# A nanobody against a helix-turn-helix domain

The binder, a nanobody, covered a surface of helices and connecting loops on a helix-turn-helix domain-containing protein from Gammaproteobacteria. All structures and outcomes described here were predicted by computer, not measured.

Target: MSHDSPLPLRLRQARERKGLSQRRLGLNAGLDELSASPRINHYERGRHAPDYSTLSRLAWVLEVPVAFFYAGEDELADWLLLWQEVPQPVRQQTLAELRAHRDEE

Starting nanobody: QVQLQESGGGLVQPGGSLRLSCAASGRTLSNAWTSWFRQAPGKEREFVAVANWPLGITFYADSVQGRFTVSRDDAKNTVYLQMNSLKPEDTAVYYCAISRSNRGYSGLDYWGQGTQVTVSA

Backbone model:
Amino acid sequence: MSHDSPLPLRLRQARERKGLSQRRLGLNAGLDELSASPRINHYERGRHAPDYSTLSRLAWVLEVPVAFFYAGEDELADWLLLWQEVPQPVRQQTLAELRAHRDEE
Amino acid sequence: QVQLQESGGGLVQPGGSLRLSCAASGRTLSNAWTSWFRQAPGKEREFVAVANWPLGITFYADSVQGRFTVSRDDAKNTVYLQMNSLKPEDTAVYYCAISRSNRGYSGLDYWGQGTQVTVSA
């Protein structure tokens, strides 16, 4: 069965936004020098999925939440990137507004 | 103003151990990304280890996994890098760095001056 995770696309998008080569991303995430480039390439081609530990290191380097890699919708992916920059008081107000809309009858 | 001071470097024989310290003033270390990097002569600065204590996260570069361990002492506002089974390849200036916020890799805004570790017979 095809396993069409959004992860390969999101990884490439985040890497390209940071201007990093596959090799540089892997090195920055602490992958071994000989395996850095081929491992990132395999993830971006959908050949293998990183385990959570590896994905978390990649997320740290790319400055995206781990959830970003699993966002199937572009709007959700963009929301996740924006949300991580939102200060806590603004997050609280935003959540209150969203909850109020949900509760309207 | 945030200041970081590394200490604990020195000359050690292969197979030996050292513990590096990174003491902070002006900011609490326990709620930020805290990381160790190293730079050997003629090489780019490279990632060694990172921790985010509230998230329960610690990561190590492949080259040091199983030999190096990060820890902290909140009372002293200090982070440690325990380095065991040292190899000549570990020779470098070691830096600690912390983020200004909860941002990741590029948010590492504060850096120490570095402490030299030399591993040779």
């Amino acid at each position: 069965m095809s396993h069409d995770s959004p992860l390969p696309l999101r990884l490439r998008q985040a890497r390209e936004r940071k201007g990093l080569s596959q090799r540089r991303l892997g090195l920055n995430a602490g992958l071994d020098e000989l395996s850095a480039s081929p491992r990132i390439n395999h993830y971006e081609r959908g050949r293998h999925a990183p385990d959570y530990s590896t994905l978390s290191r990649l997320a740290w380097v790319l400055e995206v939440p781990v959830a970003f890699f699993y966002a199937g919708e572009d709007e959700l992916a963009d929301w996740l990137l924006l949300w991580q920059e939102v200060p806590q008081p603004v997050r609280q107000q935003t959540l209150a507004e969203l909850r109020a809309h949900r509760d309207e009858e | 103003q945030v200041q970081l001071q590394e200490s604990g470097g020195g000359l050690v024989q292969p197979g030996g151990s050292l513990r590096l310290s990174c003491a902070a003033s002006g900011r609490t270390l326990s709620n930020a990304w805290t990381s160790w990097f190293r730079q050997a002569p003629g090489k780019e600065r490279e990632f060694v280890a990172v921790a985010n204590w509230p998230l329960g996260i610690t990561f190590y570069a492949d080259s040091v996994q199983g030999r190096f361990t990060v820890s902290r002492d909140d009372a002293k506002n200090t982070v440690y890098l325990q380095m065991n089974s040292l190899k000549p390849e570990d020779t470098a200036v070691y830096y600690c760095a912390i983020s200004r916020s909860n941002r990741g890799y590029s948010g590492l805004d504060y850096w120490g001056q570095g402490t030299q570790v030399t591993v040779s017979a």

Numbering runs sequentially along each chain, not by an antibody scheme. Edited residues are always the binder's, and the residues they touched are the target's. Each mutant was made from, and compared with, the baseline, meaning the best design up to that point.

## Thr28 to Ile

Thr28, in CDR1, had no steady contact with the target. The predicted consequence of the edit was stronger binding, and the mutant became the baseline. Isoleucine made no steady contact either, so the interface offered no explanation.

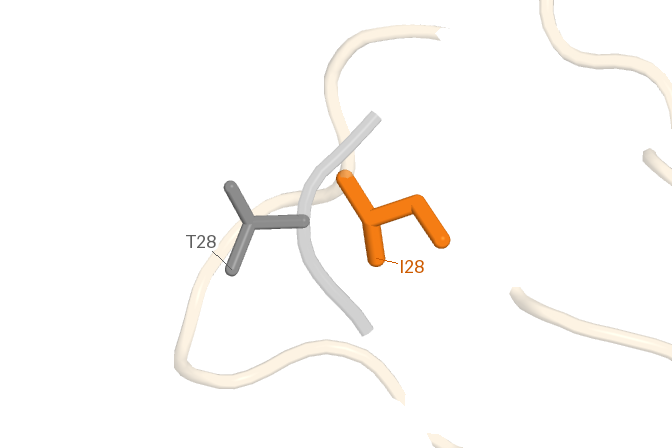
Thr28 to Ile, with no target residue near enough to draw; close-ups show old side chains gray, new ones orange and target residues blue. Throughout, dashed lines are the polar contacts of just the one model drawn; the discussion ignores those that don't recur across predictions.

## Arg103 to Ser, Leu108 to Pro

In CDR3, Arg103 formed a salt bridge with Glu63 near the like-charged Lys18, while Leu108 lay against Trp60. The mutant was a far weaker predicted binder than the baseline. No reliable pose emerged. Lost charge pairing, lost packing or proline's backbone restriction could each have contributed.

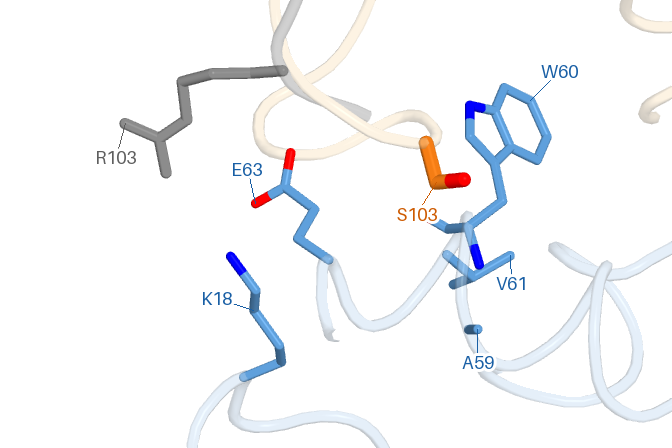
Arg103 to Ser, superposed beside target Lys18, Trp60 and Glu63.

## Tyr105 to Pro

Tyr105, in CDR3, rested on Asn28, Trp60 and Val61 and shared a backbone hydrogen bond with Trp60. In predicted binding, the advantage went to the baseline. Proline touched Trp60, Val61 and Glu63, but lost Asn28 and the hydrogen bond. Binder Phe47 also left target Ala29, and Leu108 left Trp60. Proline's small ring and missing amide hydrogen probably suited this spot poorly.

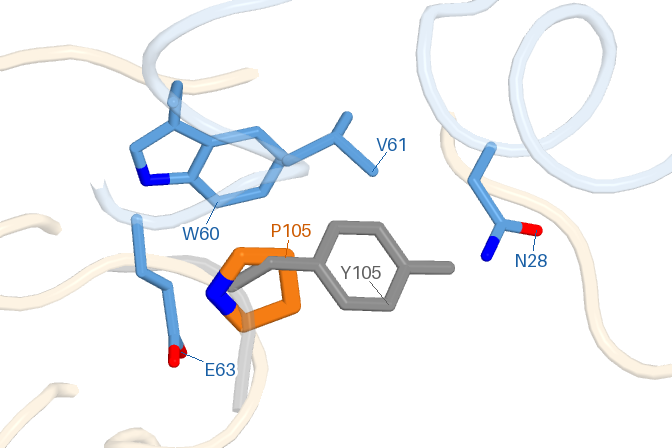
Tyr105 to Pro, with target Asn28, Trp60, Val61 and Glu63.

## Gly104 to Tyr, Ser106 to Lys

Both CDR3 residues hydrogen-bonded to Glu63 through their backbones, and Ser106 also used its hydroxyl. Applied to the baseline, the pair strongly disfavored modelled binding. The mutant could not be placed with confidence. Lysine might have complemented the glutamate, but the added bulk may have disrupted the loop.

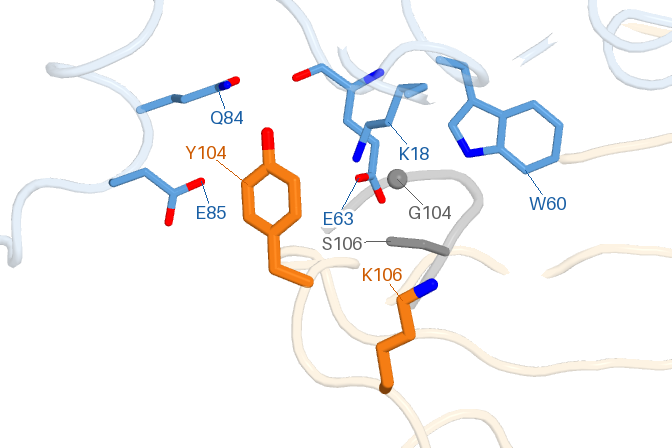
Gly104 to Tyr and Ser106 to Lys, superposed near target Lys18, Trp60 and Glu63.

## Phe59 to Tyr, Tyr105 to Phe

Phe59, in CDR2, lay against Ser56 and Arg57, while Tyr105 spanned Asn28, Trp60 and Val61. Taken together, the edits appeared in the model to disfavor binding. Tyr59 also reached Trp60, and Phe105 kept its packing but lost the backbone bond. New framework salt bridges, from binder Lys43 to target Glu33 and binder Glu44 to target Arg23, evidently did not compensate. Neither edit could be singled out.

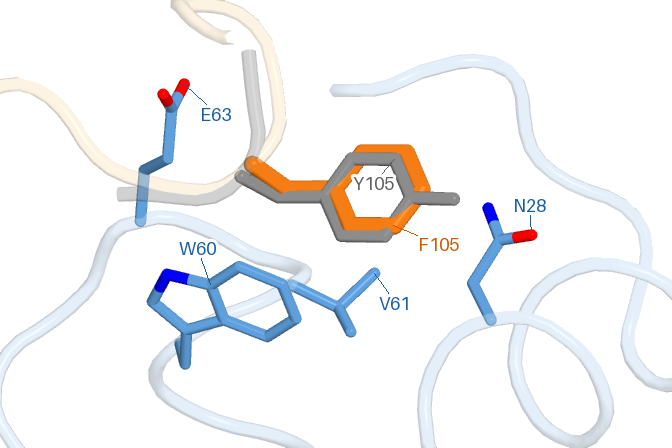
Tyr105 to Phe, with target Asn28, Trp60 and Val61.

## Val50 to Ala, Phe59 to Leu

In CDR2, Val50 touched Trp60, and Phe59 touched Ser56 and Arg57. In silico, the pair raised affinity, and both edits were carried forward. Ala50 still met Trp60, which Leu59 now reached while keeping the old contacts. The smaller side chains may have let the target's indole ring settle more comfortably. Binder Arg103 lost both its salt bridge to Glu63 and its proximity to Lys18, suggesting that the bridge was dispensable.

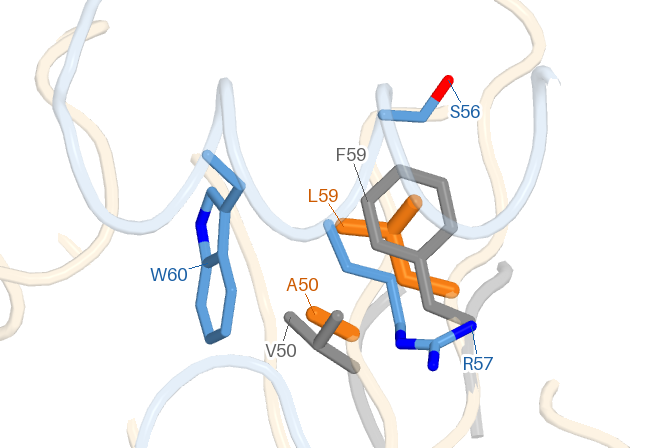
Val50 to Ala and Phe59 to Leu, with target Ser56, Arg57 and Trp60.

## Leu29 to Phe

Leu29, in CDR1, made no lasting target contact. The edit left predicted binding about the same and was not kept. Phenylalanine likewise stayed clear of the interface.

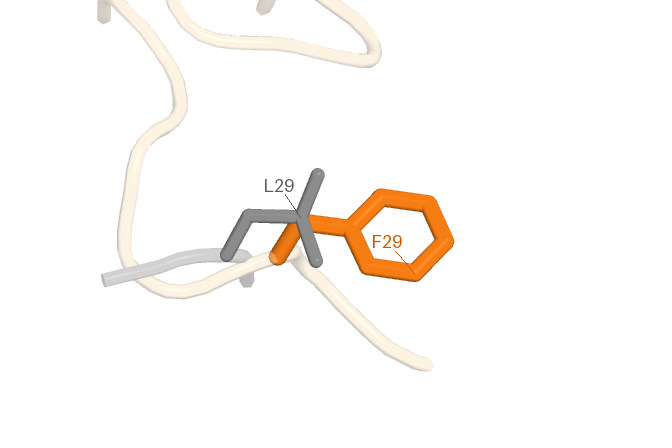
Leu29 to Phe, with no target residue close enough to draw.

## Ser106 to Ala, Gly107 to Arg

Ser106 held Glu63 through backbone and hydroxyl, while Gly107 only grazed it. This mutant was a much weaker predicted binder than the baseline. Both new residues merely brushed Glu63, and binder Leu108 lost Trp60. Arginine formed no salt bridge, so its charge apparently could not replace well-placed hydrogen bonds.

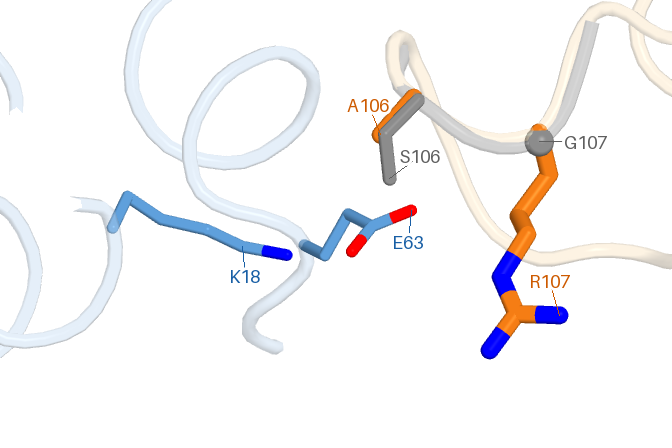
Ser106 to Ala and Gly107 to Arg, with target Lys18 and Glu63.

## Trp33 to Tyr, Arg103 to Pro

Trp33, in CDR1, sat against Trp60, whereas Arg103 only skimmed Glu63 and Glu85. The predicted comparison favored the baseline by a wide margin. No dependable pose was found. A smaller aromatic ring, a stiffened CDR3, or both may have been responsible.

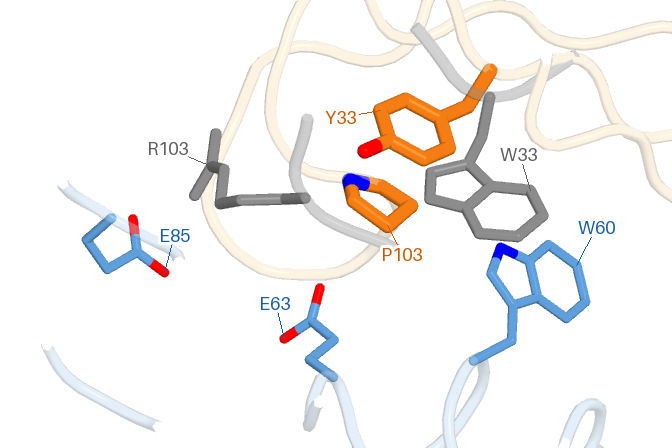
Trp33 to Tyr and Arg103 to Pro, superposed near target Trp60, Glu63 and Glu85.

## Ala50 to Val, Leu55 to Gly, Leu59 to Phe, Asn102 to Gly

Ala50 touched Trp60, and Leu59 touched Ser56, Arg57 and Trp60. Leu55 had no steady partner, and Asn102 grazed Gln84. Applied to the baseline, the set disfavored predicted binding. The restored valine and phenylalanine met the same residues, and neither glycine made steady contact. This fitted a preference for the smaller pair, although the glycines clouded the comparison.

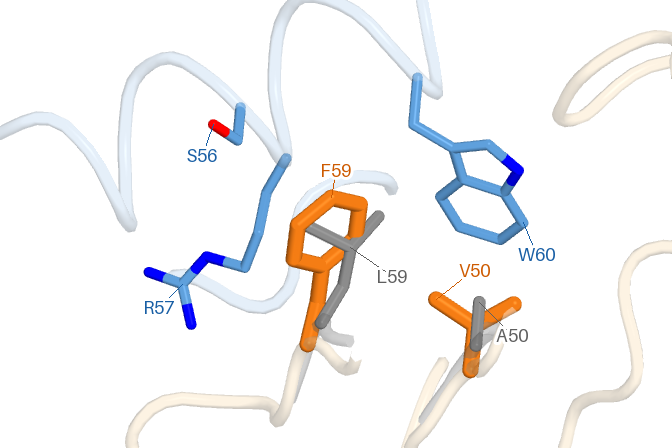
Ala50 to Val and Leu59 to Phe, with target Ser56, Arg57 and Trp60.

## Leu59 to Met

Leu59 lay across Ser56, Arg57 and Trp60. Taken on its own, the edit appeared to weaken modelled binding. Methionine kept all these partners, the framework salt bridges to Glu33 and Arg23 reappeared, and binder Tyr105 gained a hydrogen bond to Asn28. The contacts therefore did not explain the loss. Compact, branched leucine may simply have fitted better than a flexible chain.

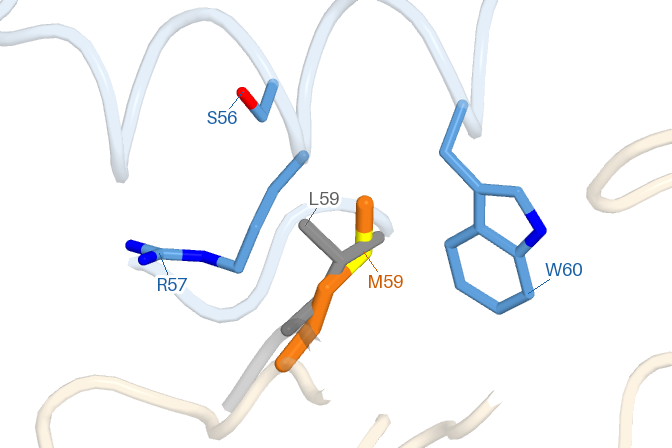
Leu59 to Met, with target Ser56, Arg57 and Trp60.

## Ser106 to Asn

Ser106 bonded to Glu63 through both backbone and side chain. In silico, the edit hardly altered affinity, and serine was retained. Asparagine kept the backbone bond and packed against Glu63, suggesting that the hydroxyl was replaceable when that bond survived.

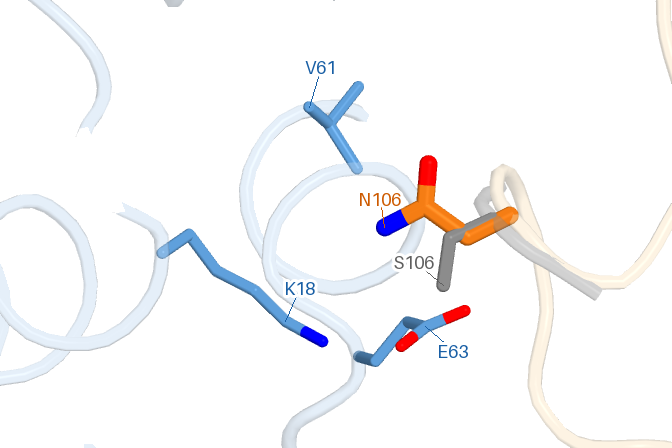
Ser106 to Asn, with target Lys18, Val61 and Glu63.

## Trp33 to Leu, Leu59 to Gly, Tyr105 to Phe, Ser106 to Gly

Trp33, Leu59 and Tyr105 all bordered Trp60, and Ser106 held Glu63. The predicted consequence was greatly weakened binding. The model settled on no trustworthy pose, probably because several interface side chains shrank at once.

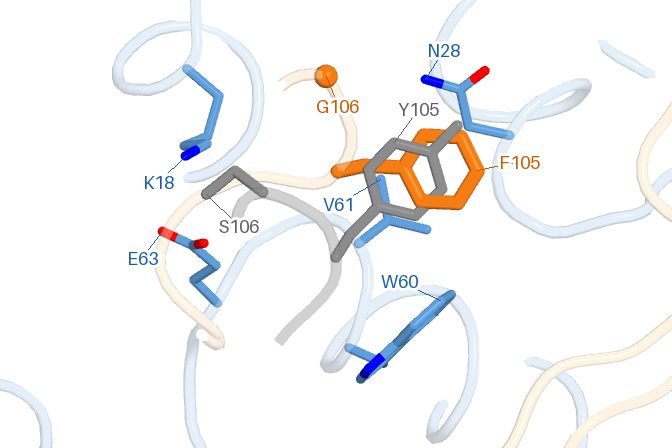
Tyr105 to Phe and Ser106 to Gly, with target Asn28, Trp60, Val61 and Glu63.

## Ala50 to Arg, Arg103 to Ser, Gly104 to Gln, Gly107 to Asn

Ala50 touched Trp60, the Gly104 backbone bonded to Glu63, and Arg103 and Gly107 brushed that glutamate. The mutant was a far poorer predicted binder than the baseline. It adopted a different pose, with Arg50 on Trp60 and salt-bridged to Glu63, and Gln104 on Trp60 and bonded to the Val64 backbone. Ser103 had no steady partner, and Asn107 grazed Glu85. The larger side chains may not have fitted the original arrangement.

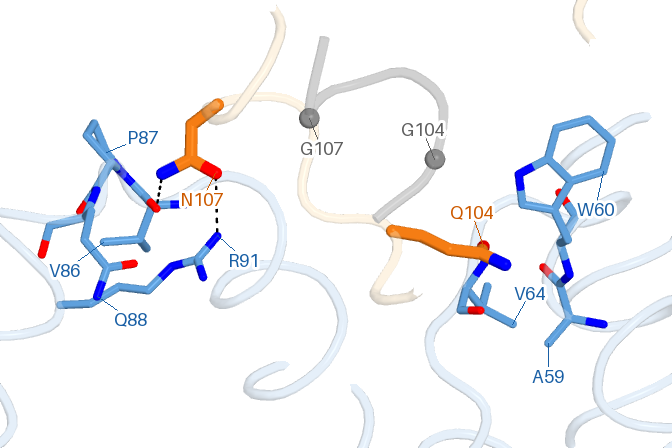
Gly104 to Gln and Gly107 to Asn, superposed near target Trp60, Val64 and Val86.

## Ser35 to Trp, Ala50 to Met, Asn102 to His, Tyr105 to Asn

Ser35, in CDR1, joined Ala50 and Tyr105 around Trp60, while Asn102 lightly touched Gln84. In predicted binding, the baseline held a large advantage. The mutant had no convincing pose. Crowding at positions 35 and 50 and loss of the tyrosine ring were plausible but inseparable causes.

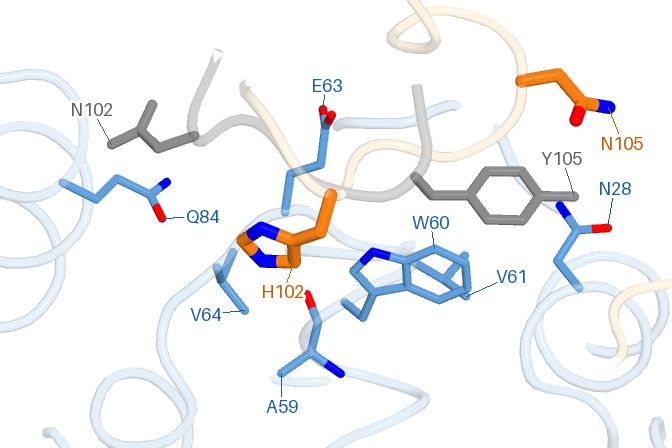
Tyr105 to Asn and Asn102 to His, superposed near target Asn28, Trp60 and Gln84.

## Leu29 to Phe, Pro54 to Ala, Asn102 to Gly, Arg103 to Lys

Leu29 and Pro54 had no steady partners. Asn102 grazed Gln84, and Arg103 grazed Glu63 and Glu85. Applied to the baseline, the set favored predicted binding and was carried forward. None of the new residues touched the target steadily. Binder Tyr105, however, gained a hydrogen bond to Asn28 and traded its backbone bond to Trp60 for one to Glu63, hinting at a subtle resetting of CDR3. No single edit could be credited, and Phe29 alone had been neutral.

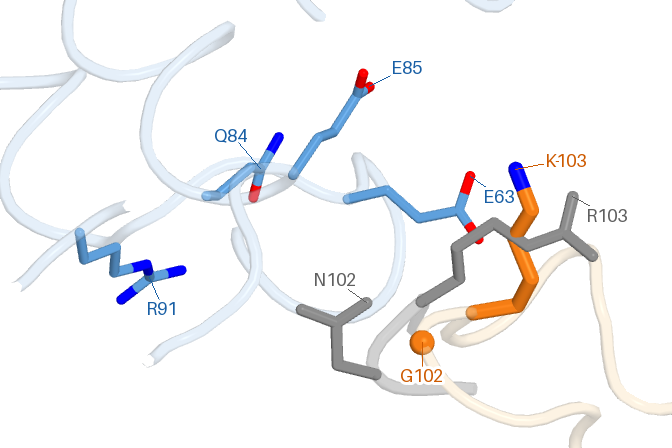
Arg103 to Lys and Asn102 to Gly, with target Glu63, Gln84 and Glu85.

## Ser35 to Asn

Ser35 sat against Trp60. Taken on its own, the edit appeared to disfavor modelled binding and was dropped. Asparagine made only glancing contact, perhaps because its larger, polar amide fitted poorly beside the indole.

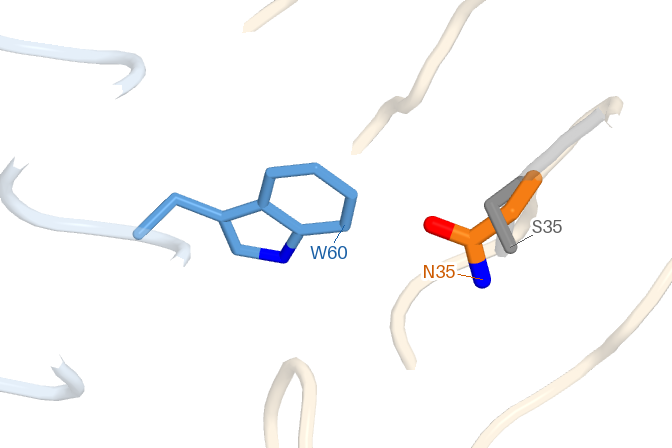
Ser35 to Asn, with target Trp60.

## What the target wants from a binder

The best design carried Ile28, Phe29, Ala50, Ala54, Leu59, Gly102 and Lys103. Its predicted binding was far better than the starting nanobody's, and its modelled interface was confident.

Final nanobody: QVQLQESGGGLVQPGGSLRLSCAASGRIFSNAWTSWFRQAPGKEREFVAAANWALGITLYADSVQGRFTVSRDDAKNTVYLQMNSLKPEDTAVYYCAISRSGKGYSGLDYWGQGTQVTVSA

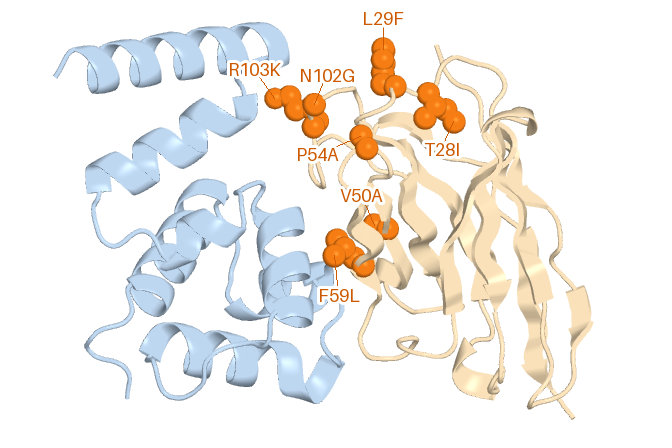
The final complex, with the target pale blue, the binder pale orange and the changed side chains as orange spheres.

The predictions favored a close-fitting cradle around the target's Trp60. The binder supplied large hydrophobic walls with Trp33, Phe47, Tyr105 and Leu108, small side chains with Ser35 and Ala50, and a branched aliphatic one with Leu59, which also covered target Ser56 and Arg57. Several of these preferences rested on combined edits.

At the target's Glu63, the predictions favored CDR3 backbone hydrogen bonds, with serine or asparagine at binder position 106. A salt bridge from position 103 was not needed. The unedited framework completed the interface: binder Glu44 paired with target Arg24, and binder Asp62 paired with target Arg39 and Arg57 while bonding to the Gly30 backbone.

The predictions argued against proline in CDR3, large replacements for its glycines at 104 and 107, loss of Tyr105, and bulkier residues at 35 and 50. Extra salt bridges did not ensure better predicted binding, and some gains came from positions that made no steady contact at all.